# Design review: a minibinder against Hfx-Cass5

The target was the integron cassette protein Hfx-Cass5 domain-containing protein from Pseudomonadota.

Target sequence: MDHFESVIVEYLRADRSLFVNTQLCIQLNAGPNPDVSGPHWYCDAVAVSLKNQSAYLCEITYANPPASLFKRLTGWDSQWTALRAALERDSGVPSSWSLRPWVFVPDALAARVDGFIDSLSLSEMPRPRVTRIEQVMPWLYRSWDRVESADNQ

Starting binder sequence: SEYPRLILRTAEEIVERIREFLEEIRAEEDEEERRRKTEIFSQKLRFFNFIYNQFLERYERIKDDGSEEELRELYENTLELGEFLEDIINQ

The two are predicted to dock like this:
């Protein structure tokens, strides 16, 4: 895990209601031979909230342009039901919980990422949450905690 | 602080409740009901394993030196885990 990824994981873990799993490969092929090479979706982390009965598929990208992120979100958007079923199969996270993408991008790319998300159908996938990487630095934790508490009230 | 002991006791109770459910599966004579209970048990185990290492890491980090609030919050999360696993049975 690189240095920026571990900072973002620590940001996620600063919310004590979240439990973060960082070693996820989501395999969509659940057929008779599950070890057969087939479509795999990787995410950098899954954050789970017992308190809120919710989960986030977390992606962190630094690339400019963020072409791999756009391909990933397009694939998730088109295969959301299958991806949610695969996550439940592998993690036990119930299908009744909310599941939402959460994307961490540099501030310079945030508007471009938001514009790309606007182009997605989002027929089944909830709109991804977008957080600017510069806002997750440790000196912002207190502000983040206060905003999250207000949102939960 | 009592919280480290309470956390471990509650975690042990969760494991025992899961083990008791396994025994209910073994005792179930109706094949359809046994299959239903087996799926519930499998989901409980997958979820428990999905978050277990993070619970353990957090406990180990704070059990001796954590603030009273940190310990209380982990205890509350442990209770929530137990309640969540019971709710799976009732779905």
């Amino acid at each position: 895990m690189d240095h920026f990824e571990s900072v973002i994981v620590e940001y996620l873990r600063a919310d004590r209601s979240l439990f973060v799993n960082t070693q996820l490969c989501i395999q969509l092929n659940a057929g008779p031979n599950p070890d057969v090479s087939g479509p795999h979706w990787y995410c950098d982390a899954v954050a789970v909230s017992l308190k809120n009965q919710s989960a986030y598929l977390c992606e962190i990208t630094y690339a400019n342009p963020p072409a791999s992120l756009f391909k990933r979100l397009t694939g998730w958007d088109s295969q959301w039901t299958a991806l949610r079923a695969a996550l439940e199969r592998d993690s036990g996270v119930p299908s009744s919980w909310s599941l939402r993408p959460w994307v961490f991008v540099p501030d310079a790319l945030a508007a471009r990422v938001d514009g790309f998300i606007d182009s997605l159908s989002l027929s089944e996938m909830p709109r991804p949450r977008v957080t600017r990487i510069e806002q997750v630095m440790p000196w912002l934790y207190r502000s983040w905690d206060r905003v999250e508490s207000a949102d939960n009230q | 602080s009592e919280y480290p002991r309470l956390i471990l006791r509650t975690a042990e109770e969760i494991v025992e409740r899961i083990r008791e459910f396994l025994e209910e599966i073994r005792a179930e004579e109706d094949e359809e009901e046994r299959r239903r209970k087996t799926e519930i048990f499998s989901q409980k185990l997958r979820f428990f394993n999905f978050i277990y290492n993070q619970f353990l890491e957090r406990y180990e980090r704070i059990k001796d030196d954590g603030s009273e609030e940190e310990l209380r919050e982990l205890y509350e999360n442990t209770l929530e885990l137990g309640e969540f696993l019971e709710d799976i049975i009732n779905q």

All structures came from a model, and all effects on binding were predicted from them, not measured.

## Helix 3 and the margins of the interface

Round 1 made the substitution E86R on binder helix 3, where Glu86 had no lasting contact with the target. The change was predicted to be neutral, and the starting design was retained. Arg86 found no partner either, which probably explains why reversing the charge mattered so little.

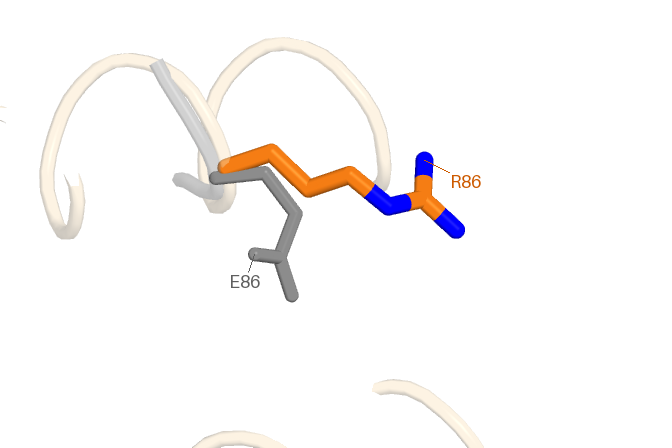
E86R, with the old binder overlaid on the new pose, the old side chain gray and the new one orange; target residues, blue in close-ups, are too distant to appear. Each close-up shows one of several predicted models, with close polar atoms joined by dashes; the text counts only contacts that most of the models share.

Round 2 introduced E80A on the same helix, where Glu80 had rested against target Lys51. The variant outperformed the start in silico and became the best design so far. Ala80 sat against target Leu50, and the binder shifted, bringing its Gln43 onto target Asp90 and its Lys44 onto target Arg89 and Ser91. A small nonpolar side chain suits a leucine neighbor and may have given the helices room to settle.

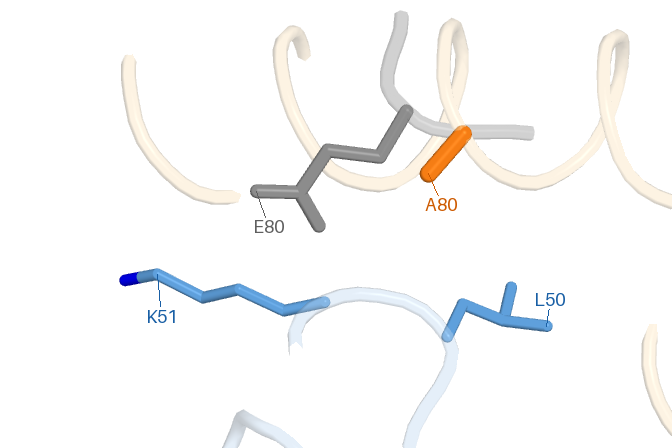
E80A beside target Leu50 and Lys51.

Round 3 tried F55I on helix 2, where the binder's Phe55 only grazed target Phe19. It scored below the best design so far and was dropped. Ile55 packed against Phe19, but binder Gln43 and Lys44 lost their recent contacts with target residues 89 to 91. The local contacts did not explain the result, so the cost may have been indirect.

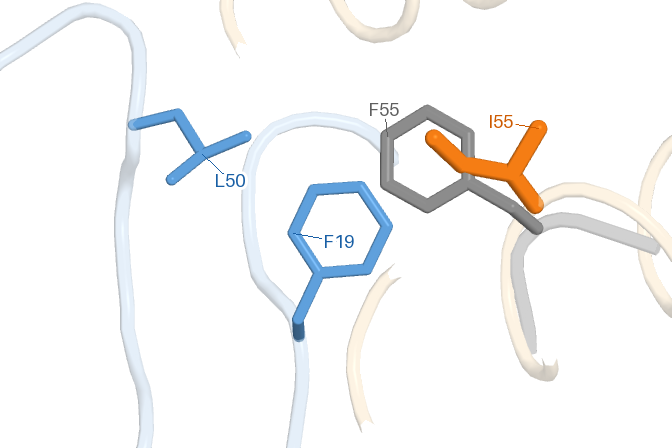
F55I with target Phe19 and Leu50.

Round 4, I40V, trimmed a helix 2 isoleucine that lightly brushed target Arg89. The variant scored level with the best design so far and was not kept. Val40 made similarly faint contact with target Pro32 and Arg89, suggesting that the missing carbon had contributed little.

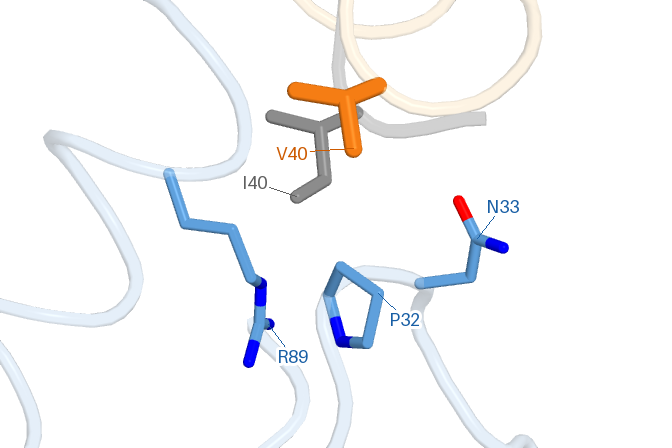
I40V near target Pro32, Asn33 and Arg89.

Round 5 returned to binder Phe55 and its slight contact with target Phe19, this time with F55E. By the model, the variant was less likely to bind. Glu55 lay against Phe19, and the binder adopted a different pose. Since both a branched hydrocarbon and an acid fell short, the aromatic ring may have helped to shape or orient the binder.

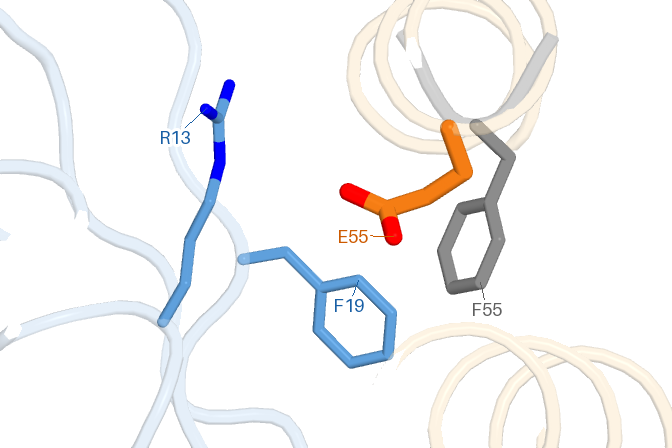
F55E with target Arg13 and Phe19, the old binder superimposed on the new pose.

## Helix 2 and the C-terminus

Round 6 placed Q91Y at the binder's C-terminus. Gln91 had packed against target Glu88 and Gly92, hydrogen bonding to the former and to the backbone of the latter. The substitution was predicted to be deleterious. Tyr91 held no stable contact, and the pose shifted, separating binder Gln43 from target Asp90 and binder Lys44 from target Arg89 and Ser91. The rigid ring probably could not reproduce the amide's hydrogen bonds.

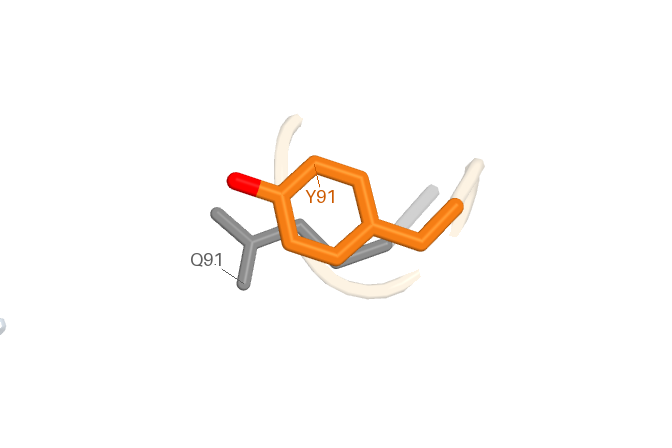
Q91Y, with the old binder overlaid on the new pose and no target residue near enough to draw.

Round 7 tested Q43R on helix 2, where Gln43 leaned on target Asp90. It scored above the best design so far and was carried forward with E80A. Arg43 formed a salt bridge with Asp90, hydrogen bonded to the backbone of target Pro32 and packed against target Pro34. Its long side chain and guanidinium group could engage two stretches of the target at once, which apparently outweighed the nearby positive charge of target Arg89.

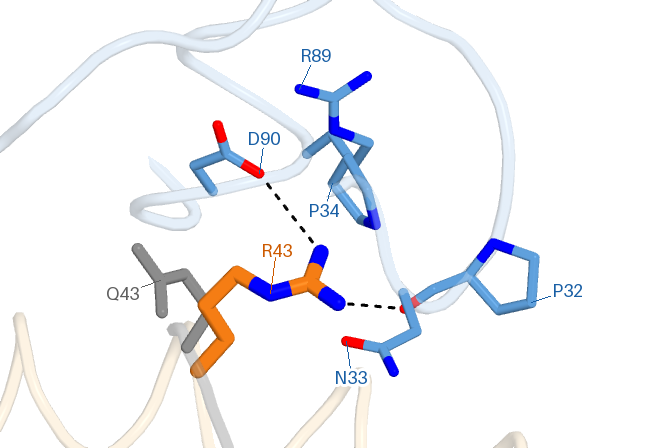
Q43R among target Pro32, Asn33, Pro34, Arg89 and Asp90.

Round 8 made Q54M farther along helix 2. Gln54 had packed against target Phe19 and hydrogen bonded to the backbone of target Val20, both in a strand. The variant underperformed by a wide margin in silico. Met54 touched target Phe19, Val20 and Asn21 without that hydrogen bond, and a shift in pose broke the salt bridge from binder Arg43 to target Asp90. Nonpolar packing seemed a poor exchange for a polar partner to the strand's backbone.

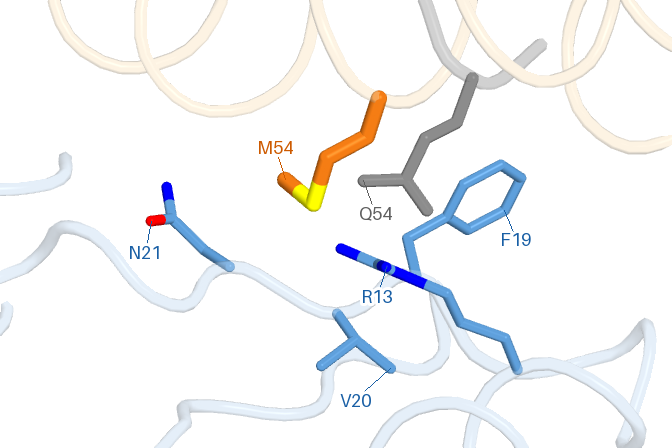
Q54M with target Arg13, Phe19, Val20 and Asn21.

Round 9, R43W, replaced the binder arginine that linked target Pro32, Pro34 and Asp90. It was predicted to be strongly deleterious. Trp43 instead lay against target Gly92 and Pro94, hydrogen bonding to the glycine's backbone, while the binder moved and its Lys44 left target Arg89, Ser91 and Gly92. An indole cannot form a salt bridge, and its new contacts apparently did not cover the losses.

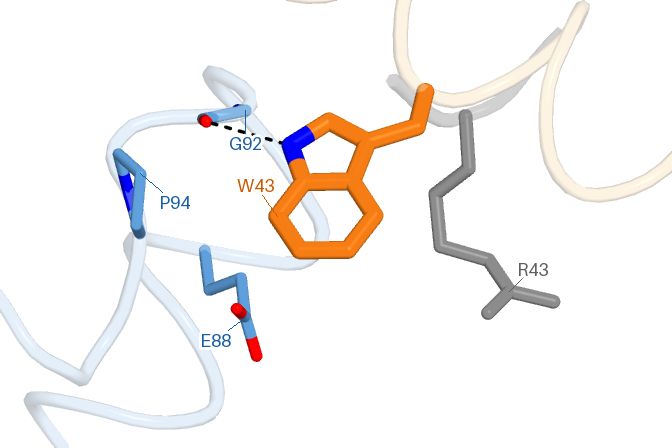
R43W with target Glu88, Gly92 and Pro94, the old binder superimposed on the new pose.

Round 10 applied K44S to the binder lysine lying along target Arg89, Ser91 and Gly92. The variant scored below the best design so far. Ser44 scarcely reached Ser91 and Gly92, and neighboring Arg43 lost its salt bridge to target Asp90. Serine was probably too short to cover this end of the target helix, and a new salt bridge from binder Glu76 to target Lys51 did not compensate.

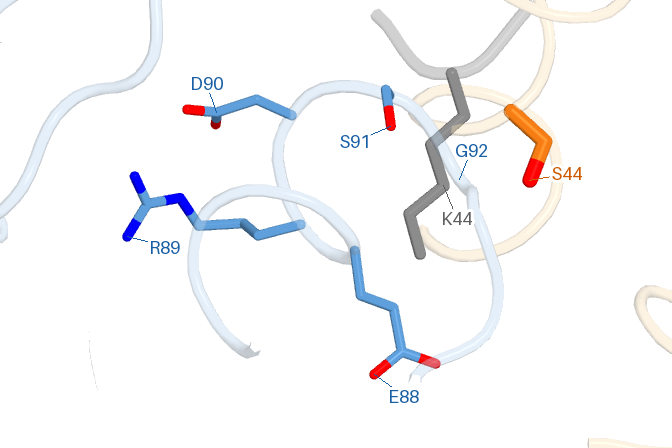
K44S beside the target stretch from Glu88 to Gly92.

Round 11 tried R43K, exchanging one positive side chain for another where binder Arg43 met target Pro32, Pro34 and Asp90. By the model, the variant was far less likely to bind. Lys43 paired with target Glu88 instead, the pose shifted, and binder Lys44 lost its packing. Charge alone thus seemed insufficient: of the residues tried here, only arginine joined Asp90 to the loop around Pro32.

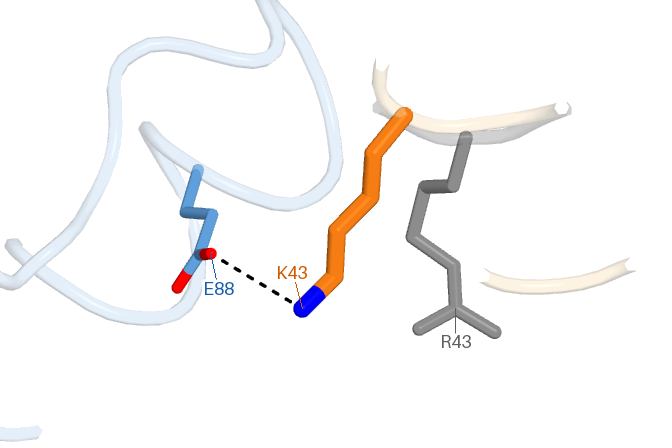
R43K with target Glu88, the old binder overlaid on the new pose.

Round 12 introduced K44W where binder Lys44 contacted target Arg89, Ser91 and Gly92. It underperformed the best design so far in silico. Trp44 made no persistent contact, and in the shifted pose binder Arg43 traded its salt bridge with target Asp90 for one with target Glu88. Taken with the serine result, this suggested that the position needed flexible reach and perhaps positive charge, neither of which a bulky ring supplied.

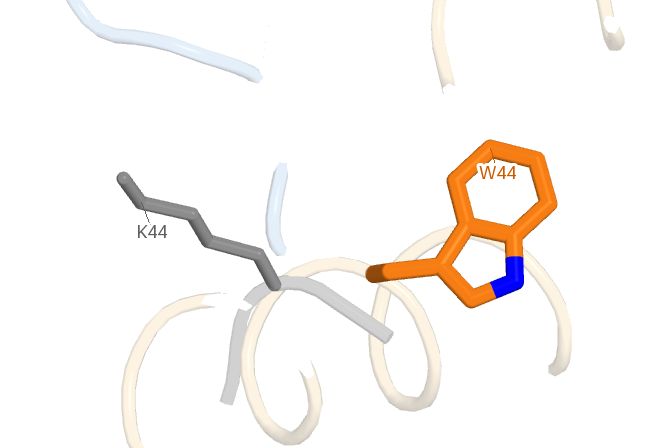
K44W, with the old binder superimposed on the new pose and no target residue within drawing range.

Round 13 made Q91D at the binder's terminal glutamine, which touched target Glu88 and Gly92 and hydrogen bonded to the glycine's backbone. The variant scored far below the best design so far. Asp91 lost those interactions and put a negative charge near Glu88, while binder Ile88 came away from target Gly92. As with tyrosine, losing the amide probably hurt, and here repulsion may have added to the cost.

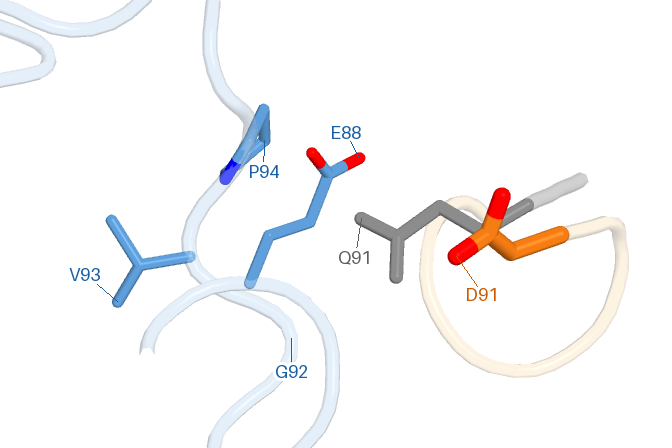
Q91D near target Glu88, Gly92, Val93 and Pro94.

## The hydrophobic center and its rim

Round 14 tested F47H on helix 2. Phe47 had nestled among target Asn21, Leu24, Val46, Val48, Ser91 and Val93. The substitution was predicted to be highly deleterious. His47 hydrogen bonded to Asn21 and still touched Ser91, but no longer met the leucine or the valines. The smaller, more polar ring likely left this hydrophobic patch poorly filled.

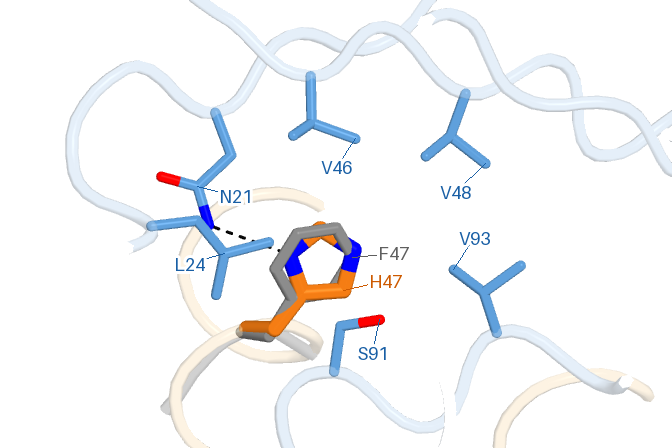
F47H among target Asn21, Leu24, Val46, Val48, Ser91 and Val93.

Round 15 brought K44R to the binder lysine resting on target Arg89, Ser91 and Gly92. By the model, this variant was more likely to bind, and it became the best design so far, retaining Q43R/E80A. Arg44 packed against Ser91 and Gly92, hydrogen bonded to the backbone of Arg89, and formed a main-chain hydrogen bond with the backbone of target Asp90. The end of a helix exposes carbonyl groups, which plausibly suited a long hydrogen-bond donor.

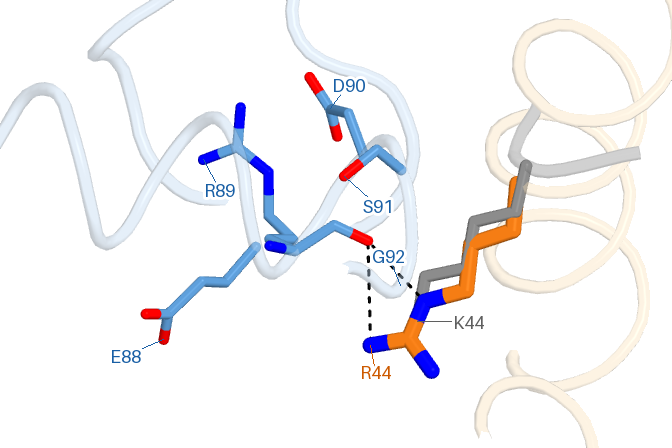
K44R alongside target Glu88, Arg89, Asp90, Ser91 and Gly92.

Round 16 tried F47L, with binder Phe47 now seated on target Val48, Ser91 and Val93. The variant underperformed heavily in silico. Leu47 touched target Ser91, Gly92 and Val93 but missed Val48. Binder Arg44 also lost its main-chain hydrogen bond, and binder Phe50 left target Val46. Together with histidine, leucine suggested that this site favored a side chain that was large and flat as well as nonpolar.

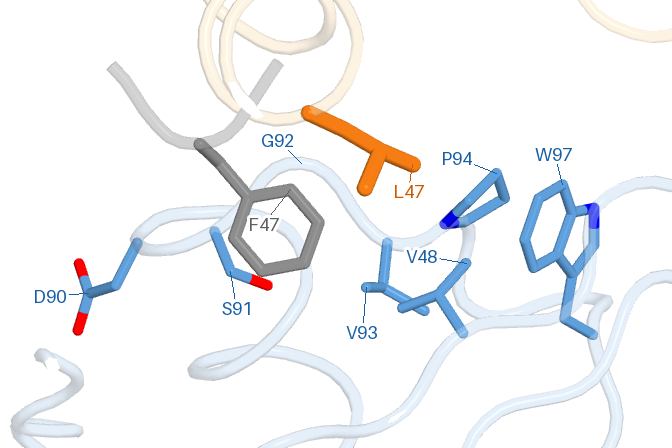
F47L with target Val48, Asp90 through Pro94, and Trp97.

Round 17 made F50N one helical turn away, where binder Phe50 covered target Phe19, Val20, Asn21 and Val46. The substitution was predicted to be neutral and was not adopted. Asn50 touched only Asn21, but binder Phe47 regained contact with that residue and binder Arg44 added a hydrogen bond to the backbone of target Glu88. These gains may have offset the lost packing, or the ring may have contributed less than its contacts implied.

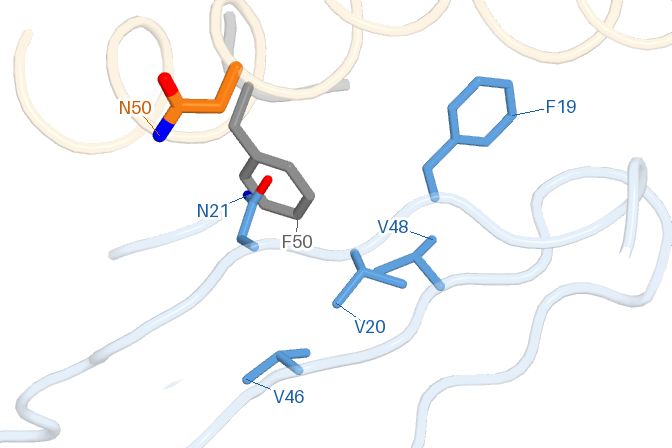
F50N with target Phe19, Val20, Asn21, Val46 and Val48.

## The interface as a whole

The best design overall carried Q43R/K44R/E80A. It scored far above the start, and its interface was predicted with confidence.

Final binder sequence: SEYPRLILRTAEEIVERIREFLEEIRAEEDEEERRRKTEIFSRRLRFFNFIYNQFLERYERIKDDGSEEELRELYENTLALGEFLEDIINQ

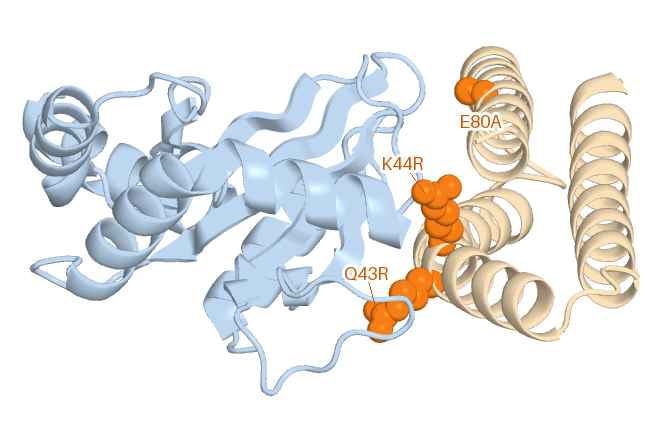
The final complex, with the target pale blue, the binder pale orange and the side chains changed from the start shown as orange spheres.

In this model, binder Ile51 lay on target Phe19 and Val48, and binder Phe84 covered target Leu50, Gly92, Val93, Pro94 and Trp97. Binder Arg58 and Asn77 hydrogen bonded to the backbone of target Arg16, with which binder Glu73 formed a salt bridge. None of these binder positions was varied, so their preferences remained unknown.

The predictions favored a binder with phenylalanine at position 47, against target Val48 and Val93, flanked by specific polar contacts. These came from arginine at 43, paired with target Asp90; arginine at 44, bonded to the backbone at the end of the target helix; and glutamines at 54 and 91, bonded to the backbones of target Val20 and Gly92, respectively. Alanine was preferred to glutamate at binder position 80, beside target Leu50, and phenylalanine was best retained at 55. Binder positions 40, 50 and 86 each tolerated the one substitution tried.

The predictions argued against smaller side chains at binder position 47, very short or bulky aromatic ones at 44, loss of the amide at 54 or 91, and especially an acid at 91 near target Glu88. At binder position 43 they disfavored giving up arginine, even for lysine.